# Nanobody substitutions against a DUF4274 domain-containing protein

The target is a DUF4274 domain-containing protein from Erythrobacter sp. SG61-1L.

Target sequence: MSAAAFALTGTSAAAADNLDCMSRPFEAGDQEVVDGFVRDFDLVEWSVTGGGEVLADVMNARADMCAIEFGWSDEAGTDAFLWLIGGFLEQGLKANAPISAEEIGRLEASFAAADEARLLRSMGPQIDPDFYGTAEPSDDDLIYLGGLLENSGVAATDENATFTGALLAARLTRIHWARVFAKN

Starting nanobody, numbered sequentially along the chain: QVQLQESGGGLVQAGGSLRLSCAASGRTSSIRVMGWFRQAPGKEREFVAAIITLVQFTKYVDSVKGRFTISRDNSKNTVYLEMNSLKPEDTAVYYCGAERRKYRIDTDESGYDYWGQGTQVTVSS

This is the structural model for those sequences.
């Protein structure tokens, strides 16, 4: 049995695994930071000023721990961090939504029925400009994205459109960064 | 190599506003933090604000909280510093810095690998 046991570490160029580590229960103090972020999330305030300094520290500590435990490359650790924030943003958006849980379900059904590759092409530059480039969405892409809200039957107010775009972006962030993580 | 170019500096009266921009070019993949430092005459370069790229996690030095806002346009690799309620003590050369290794905001200049040439901000009383 030679060095084969040592080859079970994450020292090779093999794809990263165990992204679930990022989602493990947090210690009570850190969980309170996460819960506070989700509970108090305000999309308008977030869009203008940002914030989340304490949450970012909690997330970085978790990424460091998971990277040590599972042998993640630096690149995989950053992908996992971005995957995790997509999840917390989604949770914060839903917890503070301007629409009902039933209406959110209709939006999500609209997202699931949509052409995912087109969604990623359209919103990808704000999610991962190195992968998708920096081009603005075309007018046809903007019409397609607007159709998601319309097709859901949720009222097309400015507030609901803003929420819909943010929820879709958070969803696509999780999808994209999980895929990039798996390649590292 | 990453190149950073600041713009938007100038002369403004106390109480006024300026918007600084920092455009990143070159090998910008994996830039994880972008931030602003400033250096007043006779002083060391000091942290002002930074943002973790691709998300809106931000940090500010206490003296600018509530007056300055950092933001990023992810699709353009550009970071902005909106400076409001400017004071004479904000007078400095403002430098943009970038870090590629961690999604963690360092307040020490040694945590940043790339720097721009700086842009002068002068606040008259």
């Amino acid at each position: 049995m030679s060095a084969a046991a040592f080859a079970l570490t994450g020292t090779s160029a093999a794809a990263a695994d165990n992204l679930d580590c990022m989602s493990r229960p947090f210690e009570a103090g850190d969980q309170e930071v996460v819960d506070g972020f989700v509970r108090d999330f305000d999309l308008v305030e977030w869009s203008v000023t940002g914030g989340g300094e304490v949450l970012a520290d909690v997330m970085n500590a978790r990424a460091d721990m998971c990277a040590i435990e599972f042998g993640w490359s630096d690149e995989a650790g950053t992908d996992a961090f971005l995957w995790l924030i997509g999840g917390f943003l989604e949770q914060g958006l839903k917890a503070n939504a301007p629409i009902s849980a039933e209406e959110i379900g209709r939006l999500e059904a609209s997202f699931a029925a949509a052409d995912e590759a087109r969604l990623l092409r359209s919103m990808g530059p704000q999610i991962d400009p190195d992968f998708y480039g920096t081009a603005e969405p075309s007018d046809d892409d903007l019409i397609y994205l607007g159709g998601l809200l319309e097709n859901s039957g949720v009222a097309a107010t400015d507030e609901n459109a803003t929420f819909t775009g943010a929820l879709l972006a958070a969803r696509l962030t999780r999808i994209h960064w999980a895929r990039v993580f798996a390649k590292n | 190599q990453v190149q950073l170019q600041e713009s938007g500096g100038g002369l403004v009266q106390a109480g006024g506003s300026l918007r600084l921009s920092c455009a990143a070019s070159g090998r910008t993949s994996s830039i994880r933090v972008m931030g602003w430092f400033r250096q007043a005459p006779g002083k060391e370069r000091e942290f002002v604000a930074a943002i973790i790229t691709l998300v809106q996690f931000t940090k500010y030095v206490d003296s600018v909280k509530g007056r300055f806002t950092i933001s990023r346009d992810n699709s353009k690799n550009t970071v902005y510093l909106e400076m409001n309620s400017l004071k004479p003590e904000d007078t400095a050369v403002y430098y943009c810095g970038a870090e590629r290794r961690k999604y963690r905001i360092d307040t020490d200049e040694s945590g940043y690998d790339y720097w721009g040439q700086g842009t002068q901000v002068t606040v008259s009383s």

All structures and effects on binding described here are computed predictions, not measurements.

## Round 1: Ile52 to Glu, Phe57 to Gln, Tyr103 to Leu

If the binder acquires Ile52 to Glu, Phe57 to Gln and Tyr103 to Leu, the complex is predicted to be less stable. The starting design remains the baseline.

In the baseline, Phe57 in CDR2 sits in a hydrophobic patch that includes target Trp46, Leu55, Met59, Phe81 and Ile85, with binder Ile52 at its edge. Tyr103 in CDR3 rests against target Thr78, Phe81 and Leu82. The variant cannot be placed reliably, so its contacts are unknown, but polar side chains plausibly suit this patch poorly.

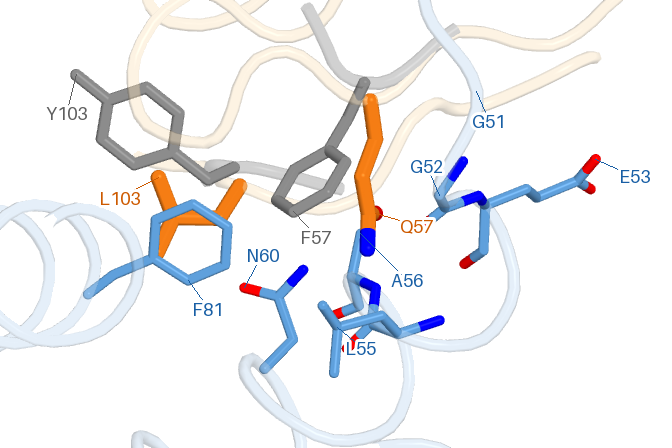
Tyr103 to Leu and Phe57 to Gln overlaid on the baseline pose, with old side chains gray, new ones orange, and target residues including Leu55, Asn60 and Phe81 blue. These views use one predicted model apiece and draw its polar contacts as dashes; the text follows the consensus of the predictions, so the two can differ.

## Round 2: Ser29 to Phe, Leu54 to Ile, Tyr103 to Glu

For Ser29 to Phe, Leu54 to Ile and Tyr103 to Glu, the model expects binding to fall, and the baseline stays.

Beforehand, Ser29 in CDR1 touches target Asp130, and Leu54 in CDR2 lies against target Leu82 and Pro129. The variant has no trustworthy pose. A charged Glu103 beside target Phe81 and Leu82 may be costly, though its effect cannot be separated from the other two.

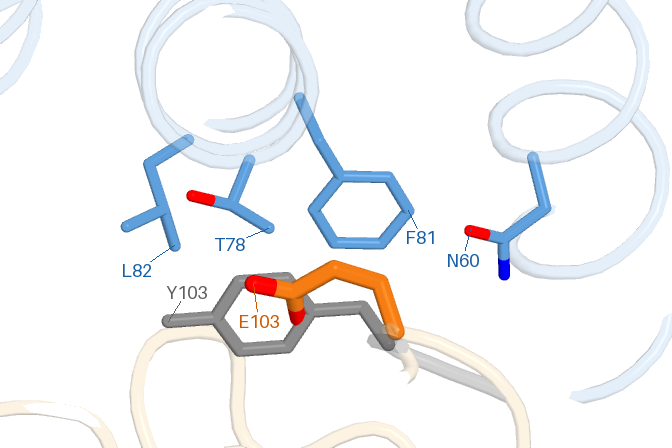
Tyr103 to Glu overlaid on the baseline pose, near target Asn60, Thr78, Phe81 and Leu82.

## Round 3: Ser30 to Gly, Tyr103 to Ala

Ser30 to Gly with Tyr103 to Ala reads as a large gain for predicted binding. Both enter the baseline.

Gly30 in CDR1 keeps the backbone hydrogen bond to target Asp130. Ala103 keeps its backbone bond to target Asn60 and its contact with Phe81, gives up Leu82, and now meets Thr78 through a backbone hydrogen bond. Salt bridges also appear from binder Arg32 to target Asp130 and from binder Arg101 to target Asp74. Smaller side chains may let the loops settle closer to these acids, but neither substitution is tested alone.

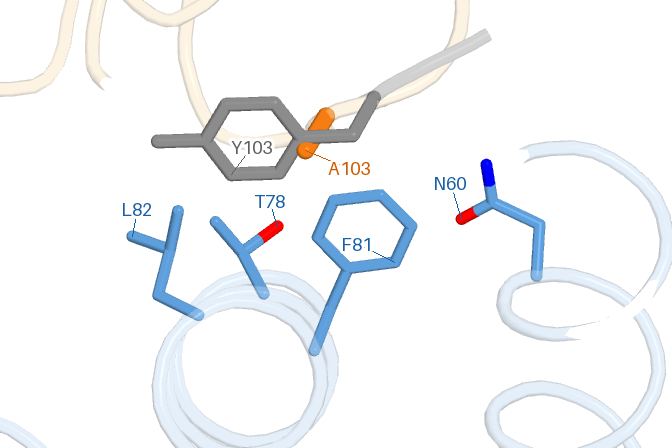
Tyr103 to Ala, with target Asn60, Thr78, Phe81 and Leu82.

## Round 4: Ser29 to His, Gln56 to Thr

The variant assessed here carries Ser29 to His and Gln56 to Thr, and its predicted binding is on par with the baseline. Neither is kept.

His29 makes fuller contact with target Asp130 than serine does. In CDR2, Gln56 leans on target Trp46 and bonds to the backbone of Ser47 and Gly51, whereas Thr56 bonds to the backbone of Trp46. Binder Val55 loses target Ile85, and binder Thr58 loses its bonds to Gly51. The gains and losses may roughly cancel.

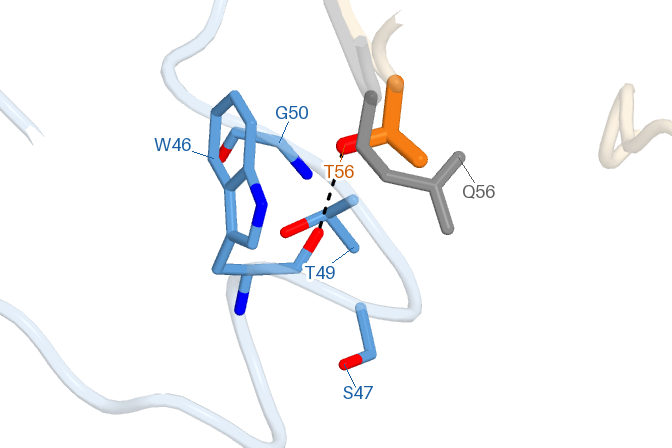
Gln56 to Thr, with target Trp46, Ser47, Thr49 and Gly50.

## Round 5: Thr28 to His, Ile52 to Gln, Phe57 to Tyr

With Thr28 to His, Ile52 to Gln and Phe57 to Tyr, the modelled interaction is severely undermined. The baseline is unchanged.

Thr28 in CDR1 only grazes target Asp130, while binder Ile52 and Phe57 both contact target Phe81 in the hydrophobic patch. The model finds no dependable placement for the variant. One possible cause is that an amide and a hydroxyl would be buried without good hydrogen-bond partners.

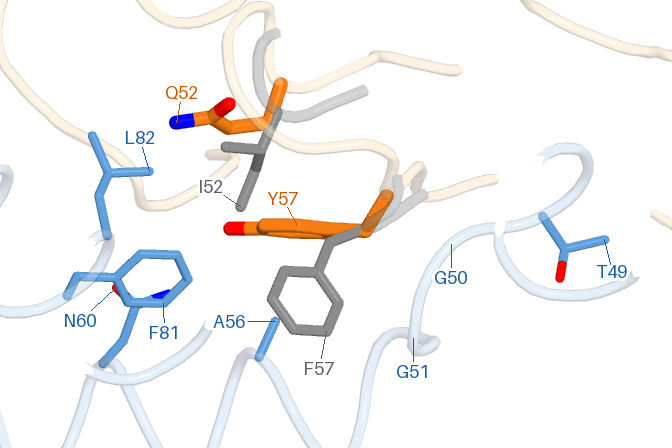
Phe57 to Tyr and Ile52 to Gln, with target residues including Gly51, Ala56 and Phe81.

## Round 6: Gly30 to Val, Lys59 to Arg, Arg104 to Glu

Gly30 to Val, Lys59 to Arg and Arg104 to Glu in the nanobody: a predicted binder far poorer than the baseline. All three are dropped.

Arg104 in CDR3 forms a salt bridge with target Asp64, and Glu104 puts a negative charge beside that acid, although binder Lys102 now pairs with it. Val30 loses the backbone bond to target Asp130, and binder Arg32 loses its bridge there. Arg59 in CDR2 touches target Glu53 without lysine's salt bridge. Poorer charge pairing probably contributes at several sites.

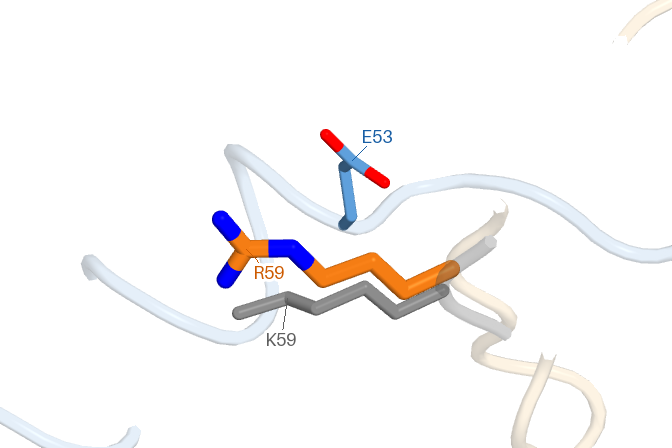
Lys59 to Arg, with target Glu53.

## Round 7: Arg32 to Ser, Leu54 to Met

Assuming the binder takes on Arg32 to Ser and Leu54 to Met, the complex is expected to be less stable, so the baseline stands.

Arg32 in CDR1 lies against target Thr78 and pairs with Asp130, while the short, neutral serine makes no lasting contact. Met54 retains target Leu82 and Pro129 but loses Trp177. The missing salt bridge is a plausible cause, though the altered packing may also matter.

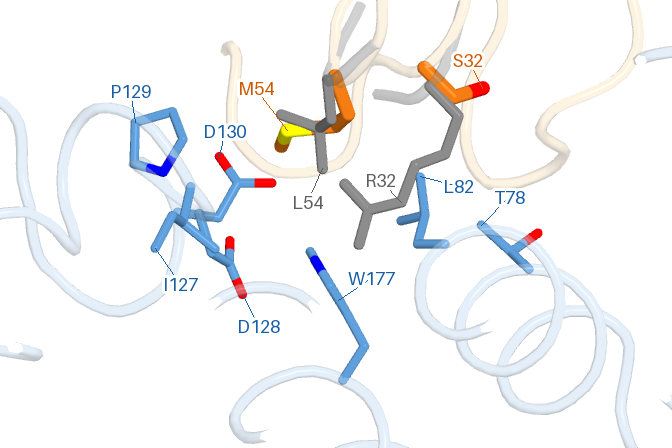
Leu54 to Met and Arg32 to Ser, with target residues including Thr78, Leu82, Asp130 and Trp177.

## Round 8: Gln56 to Gly

For Gln56 to Gly, the model expects binding to rise, and the substitution joins the baseline.

Gly56 gives up glutamine's contacts with target Trp46, Ser47 and Gly51 and merely brushes Thr49 and Gly50. Binder Thr58 loses its bonds to target Gly51, against which binder Phe57 now packs. These mostly lost contacts do not explain the gain. Glycine may allow CDR2 a more comfortable turn against this glycine-rich target loop.

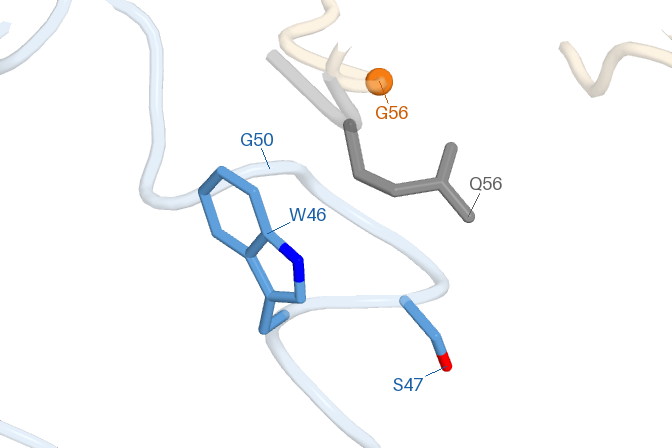
Gln56 to Gly, with target Trp46, Ser47 and Gly50.

## Round 9: Leu54 to Val

Leu54 to Val comes out as a loss for predicted binding, and the baseline keeps leucine.

Val54 still reaches target Leu82 and Trp177 but no longer Pro129. That difference alone does not establish the cause. Valine also branches next to the backbone, which may fit this part of CDR2 poorly.

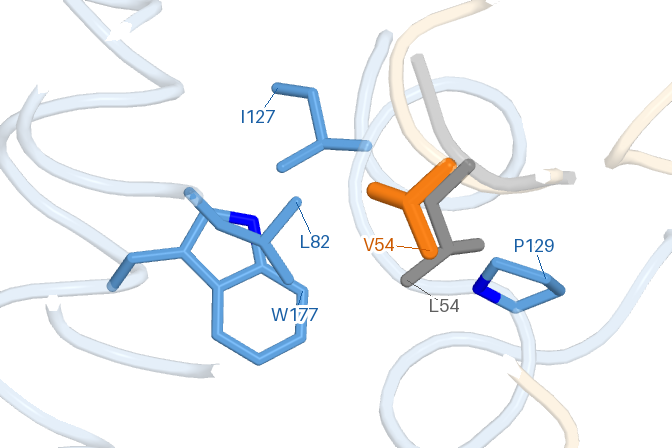
Leu54 to Val, with target Leu82, Ile127, Pro129 and Trp177.

## Round 10: Arg104 to Ile

Here the variant is Arg104 to Ile, and its computed binding is far weaker than the baseline's. It is not kept.

Ile104 still lies against target Asn60, but arginine's hydrogen bond to that residue's backbone and its salt bridge with target Asp64 are gone. Since this substitution comes alone, it suggests that the position depends on arginine's charged tip and that packing cannot replace it.

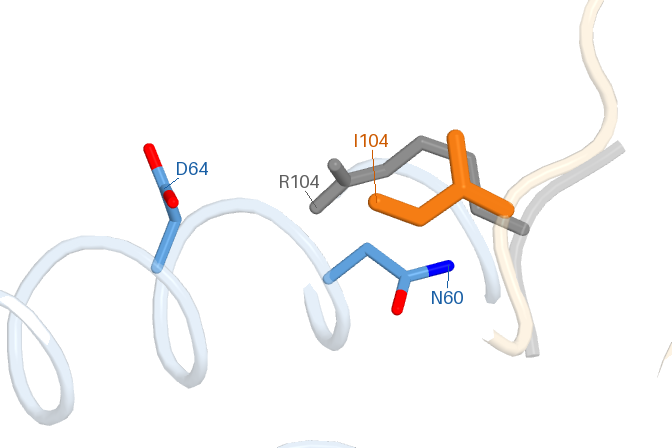
Arg104 to Ile, with target Asn60 and Asp64.

## Round 11: Lys102 to Arg, Arg104 to Ile

Owing to Lys102 to Arg together with Arg104 to Ile, the predicted interaction is greatly weakened. The baseline holds.

In CDR3, Lys102 contacts target Asp74, whereas Arg102 only skims target Thr78. Ile104 again forfeits the bridge to target Asp64. Round 10 suggests that the change at 104 is enough to explain the result, and Arg102 does not rescue it.

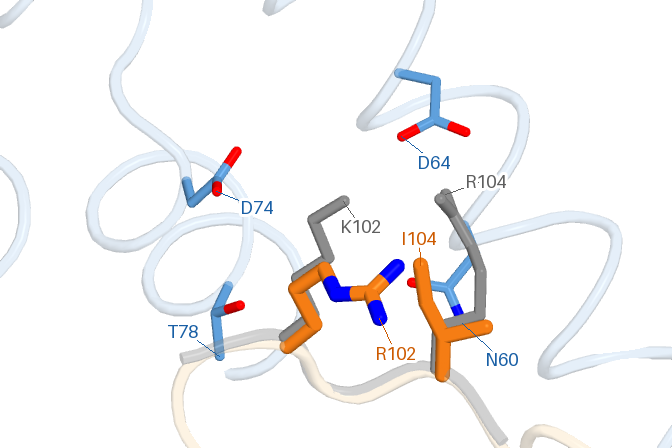
Arg104 to Ile and Lys102 to Arg, with target Asn60, Asp64, Asp74 and Thr78.

## Round 12: Leu54 to Ala, Lys102 to Arg, Ile105 to Leu

Leu54 to Ala, Lys102 to Arg and Ile105 to Leu in the nanobody: a better binder than the baseline, by prediction. All three are carried forward.

Arg102 now forms a salt bridge with target Asp74. Leu105 in CDR3 reaches target Glu53, where isoleucine has no stable contact. Ala54 keeps target Leu82 and Trp177 and, like valine, loses Pro129, so that contact appears dispensable here. Binder Phe57 exchanges target Gly51, Met59 and Phe81 for Phe37 and Leu89, and binder Thr58 regains its backbone bond with Gly51. No single substitution can be credited.

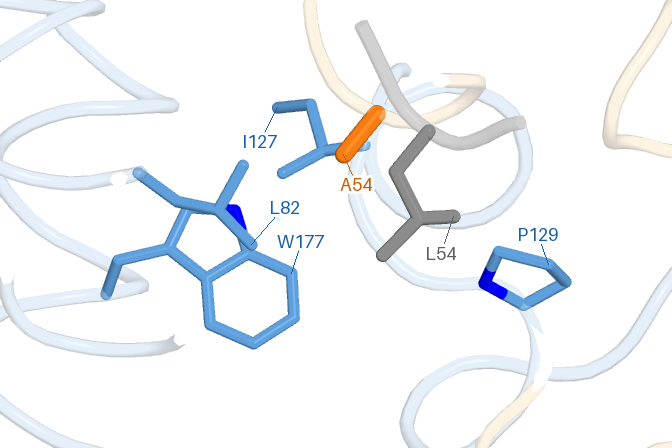
Leu54 to Ala, with target Leu82, Ile127, Pro129 and Trp177.

## Round 13: Phe57 to Ser, Thr58 to Ala

If the binder acquires Phe57 to Ser and Thr58 to Ala, the complex is predicted to be much less stable. Neither is adopted.

Baseline Phe57 nestles among target residues including Phe37, Trp46, Leu55, Ile85 and Leu89, while Thr58 hydrogen-bonds to the target backbone at Thr49 and Gly51. The variant's pose is too uncertain to read. Removing both the ring and the threonine hydroxyl probably deprives CDR2 of its anchor.

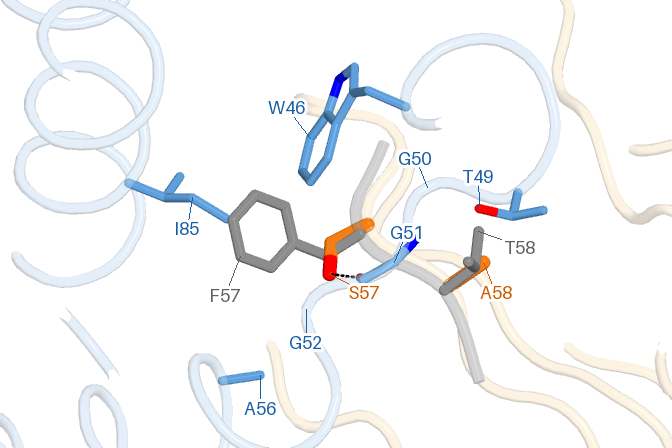
Phe57 to Ser and Thr58 to Ala, with target residues including Trp46, Thr49, Gly51 and Ile85.

## Round 14: Arg102 to Lys, Leu105 to Tyr

For Arg102 to Lys and Leu105 to Tyr, the model expects binding to fall sharply, leaving the baseline in place.

Lys102 keeps the positive charge but loses the salt bridge with target Asp74. Tyr105 touches target Ala56 as well as Glu53, and binder Lys59 gains a bridge to Glu53. Meanwhile, binder Ala54 loses target Trp177, and binder Arg101 stops packing against target Glu75. Lysine's shorter reach, tyrosine's bulk or both may be responsible.

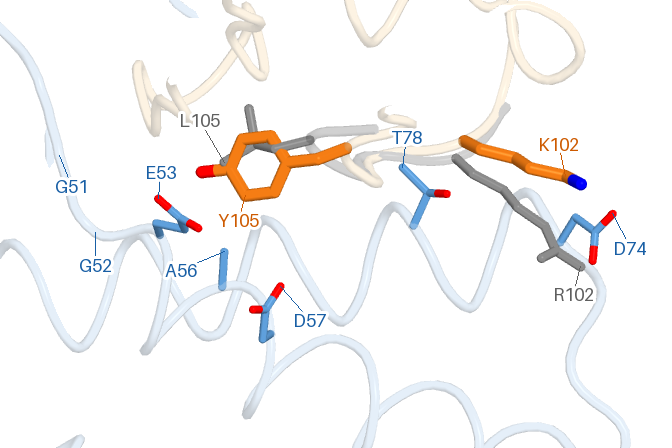
Leu105 to Tyr and Arg102 to Lys, with target residues including Glu53, Ala56, Asp74 and Thr78.

## Round 15: Val55 to Thr

Val55 to Thr amounts to a large loss for predicted binding, and the baseline keeps valine.

Val55 in CDR2 sits against target Leu82 and Ile85, while Thr55 retains only Ile85. Binder Ala54 also loses target Trp177, and binder framework residues Asp73 and Asn74 lose hydrogen bonds to target Gln126. Threonine has nearly valine's shape, so the likely cost is a hydroxyl replacing a methyl on a nonpolar surface.

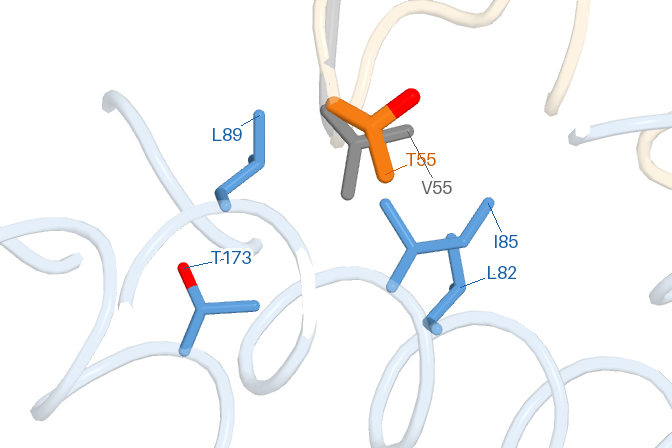
Val55 to Thr, with target Leu82, Ile85, Leu89 and Thr173.

## The resulting design and what the predictions favor

The best design overall is the baseline from round 12: QVQLQESGGGLVQAGGSLRLSCAASGRTSGIRVMGWFRQAPGKEREFVAAIITAVGFTKYVDSVKGRFTISRDNSKNTVYLEMNSLKPEDTAVYYCGAERRRARLDTDESGYDYWGQGTQVTVSS

It carries Ser30 to Gly, Leu54 to Ala, Gln56 to Gly, Lys102 to Arg, Tyr103 to Ala and Ile105 to Leu. It is predicted to bind far better than the starting design, with a confidently modelled interface.

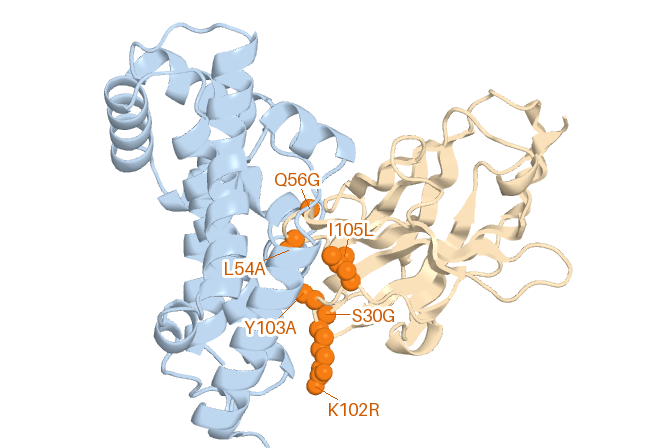
The whole final complex, with the target pale blue, the binder pale orange and side chains that differ from the start as orange spheres.

The predictions favor a hydrophobic center in CDR2: Phe57 in the pocket around target Trp46, Leu55 and Ile85, Val55 on target Leu82 and Ile85, and Ile52 on target Phe81. Around it they favor binder arginines facing target acids: Arg104 with Asp64, Arg102 with Asp74, Arg101 with Asp74 and Glu75, and Arg32 with Asp130. Of these, Val55 and Arg104 have the clearest support, because each is changed alone.

Small residues are favored nearby in the binder. Gly56 helps on its own, while Gly30, Ala54 and Ala103 arrive in favorable combinations, as does the larger Leu105. Positions 30 and 103 hydrogen-bond through their backbones and appear to need little side chain.

On the binder, the predictions argue against a polar group at 55, removing the positive charge at 104, and valine at 54. With less certainty, since these substitutions come in groups, they also argue against polar replacements for Ile52 or Phe57 and against giving up Arg32 or Arg102.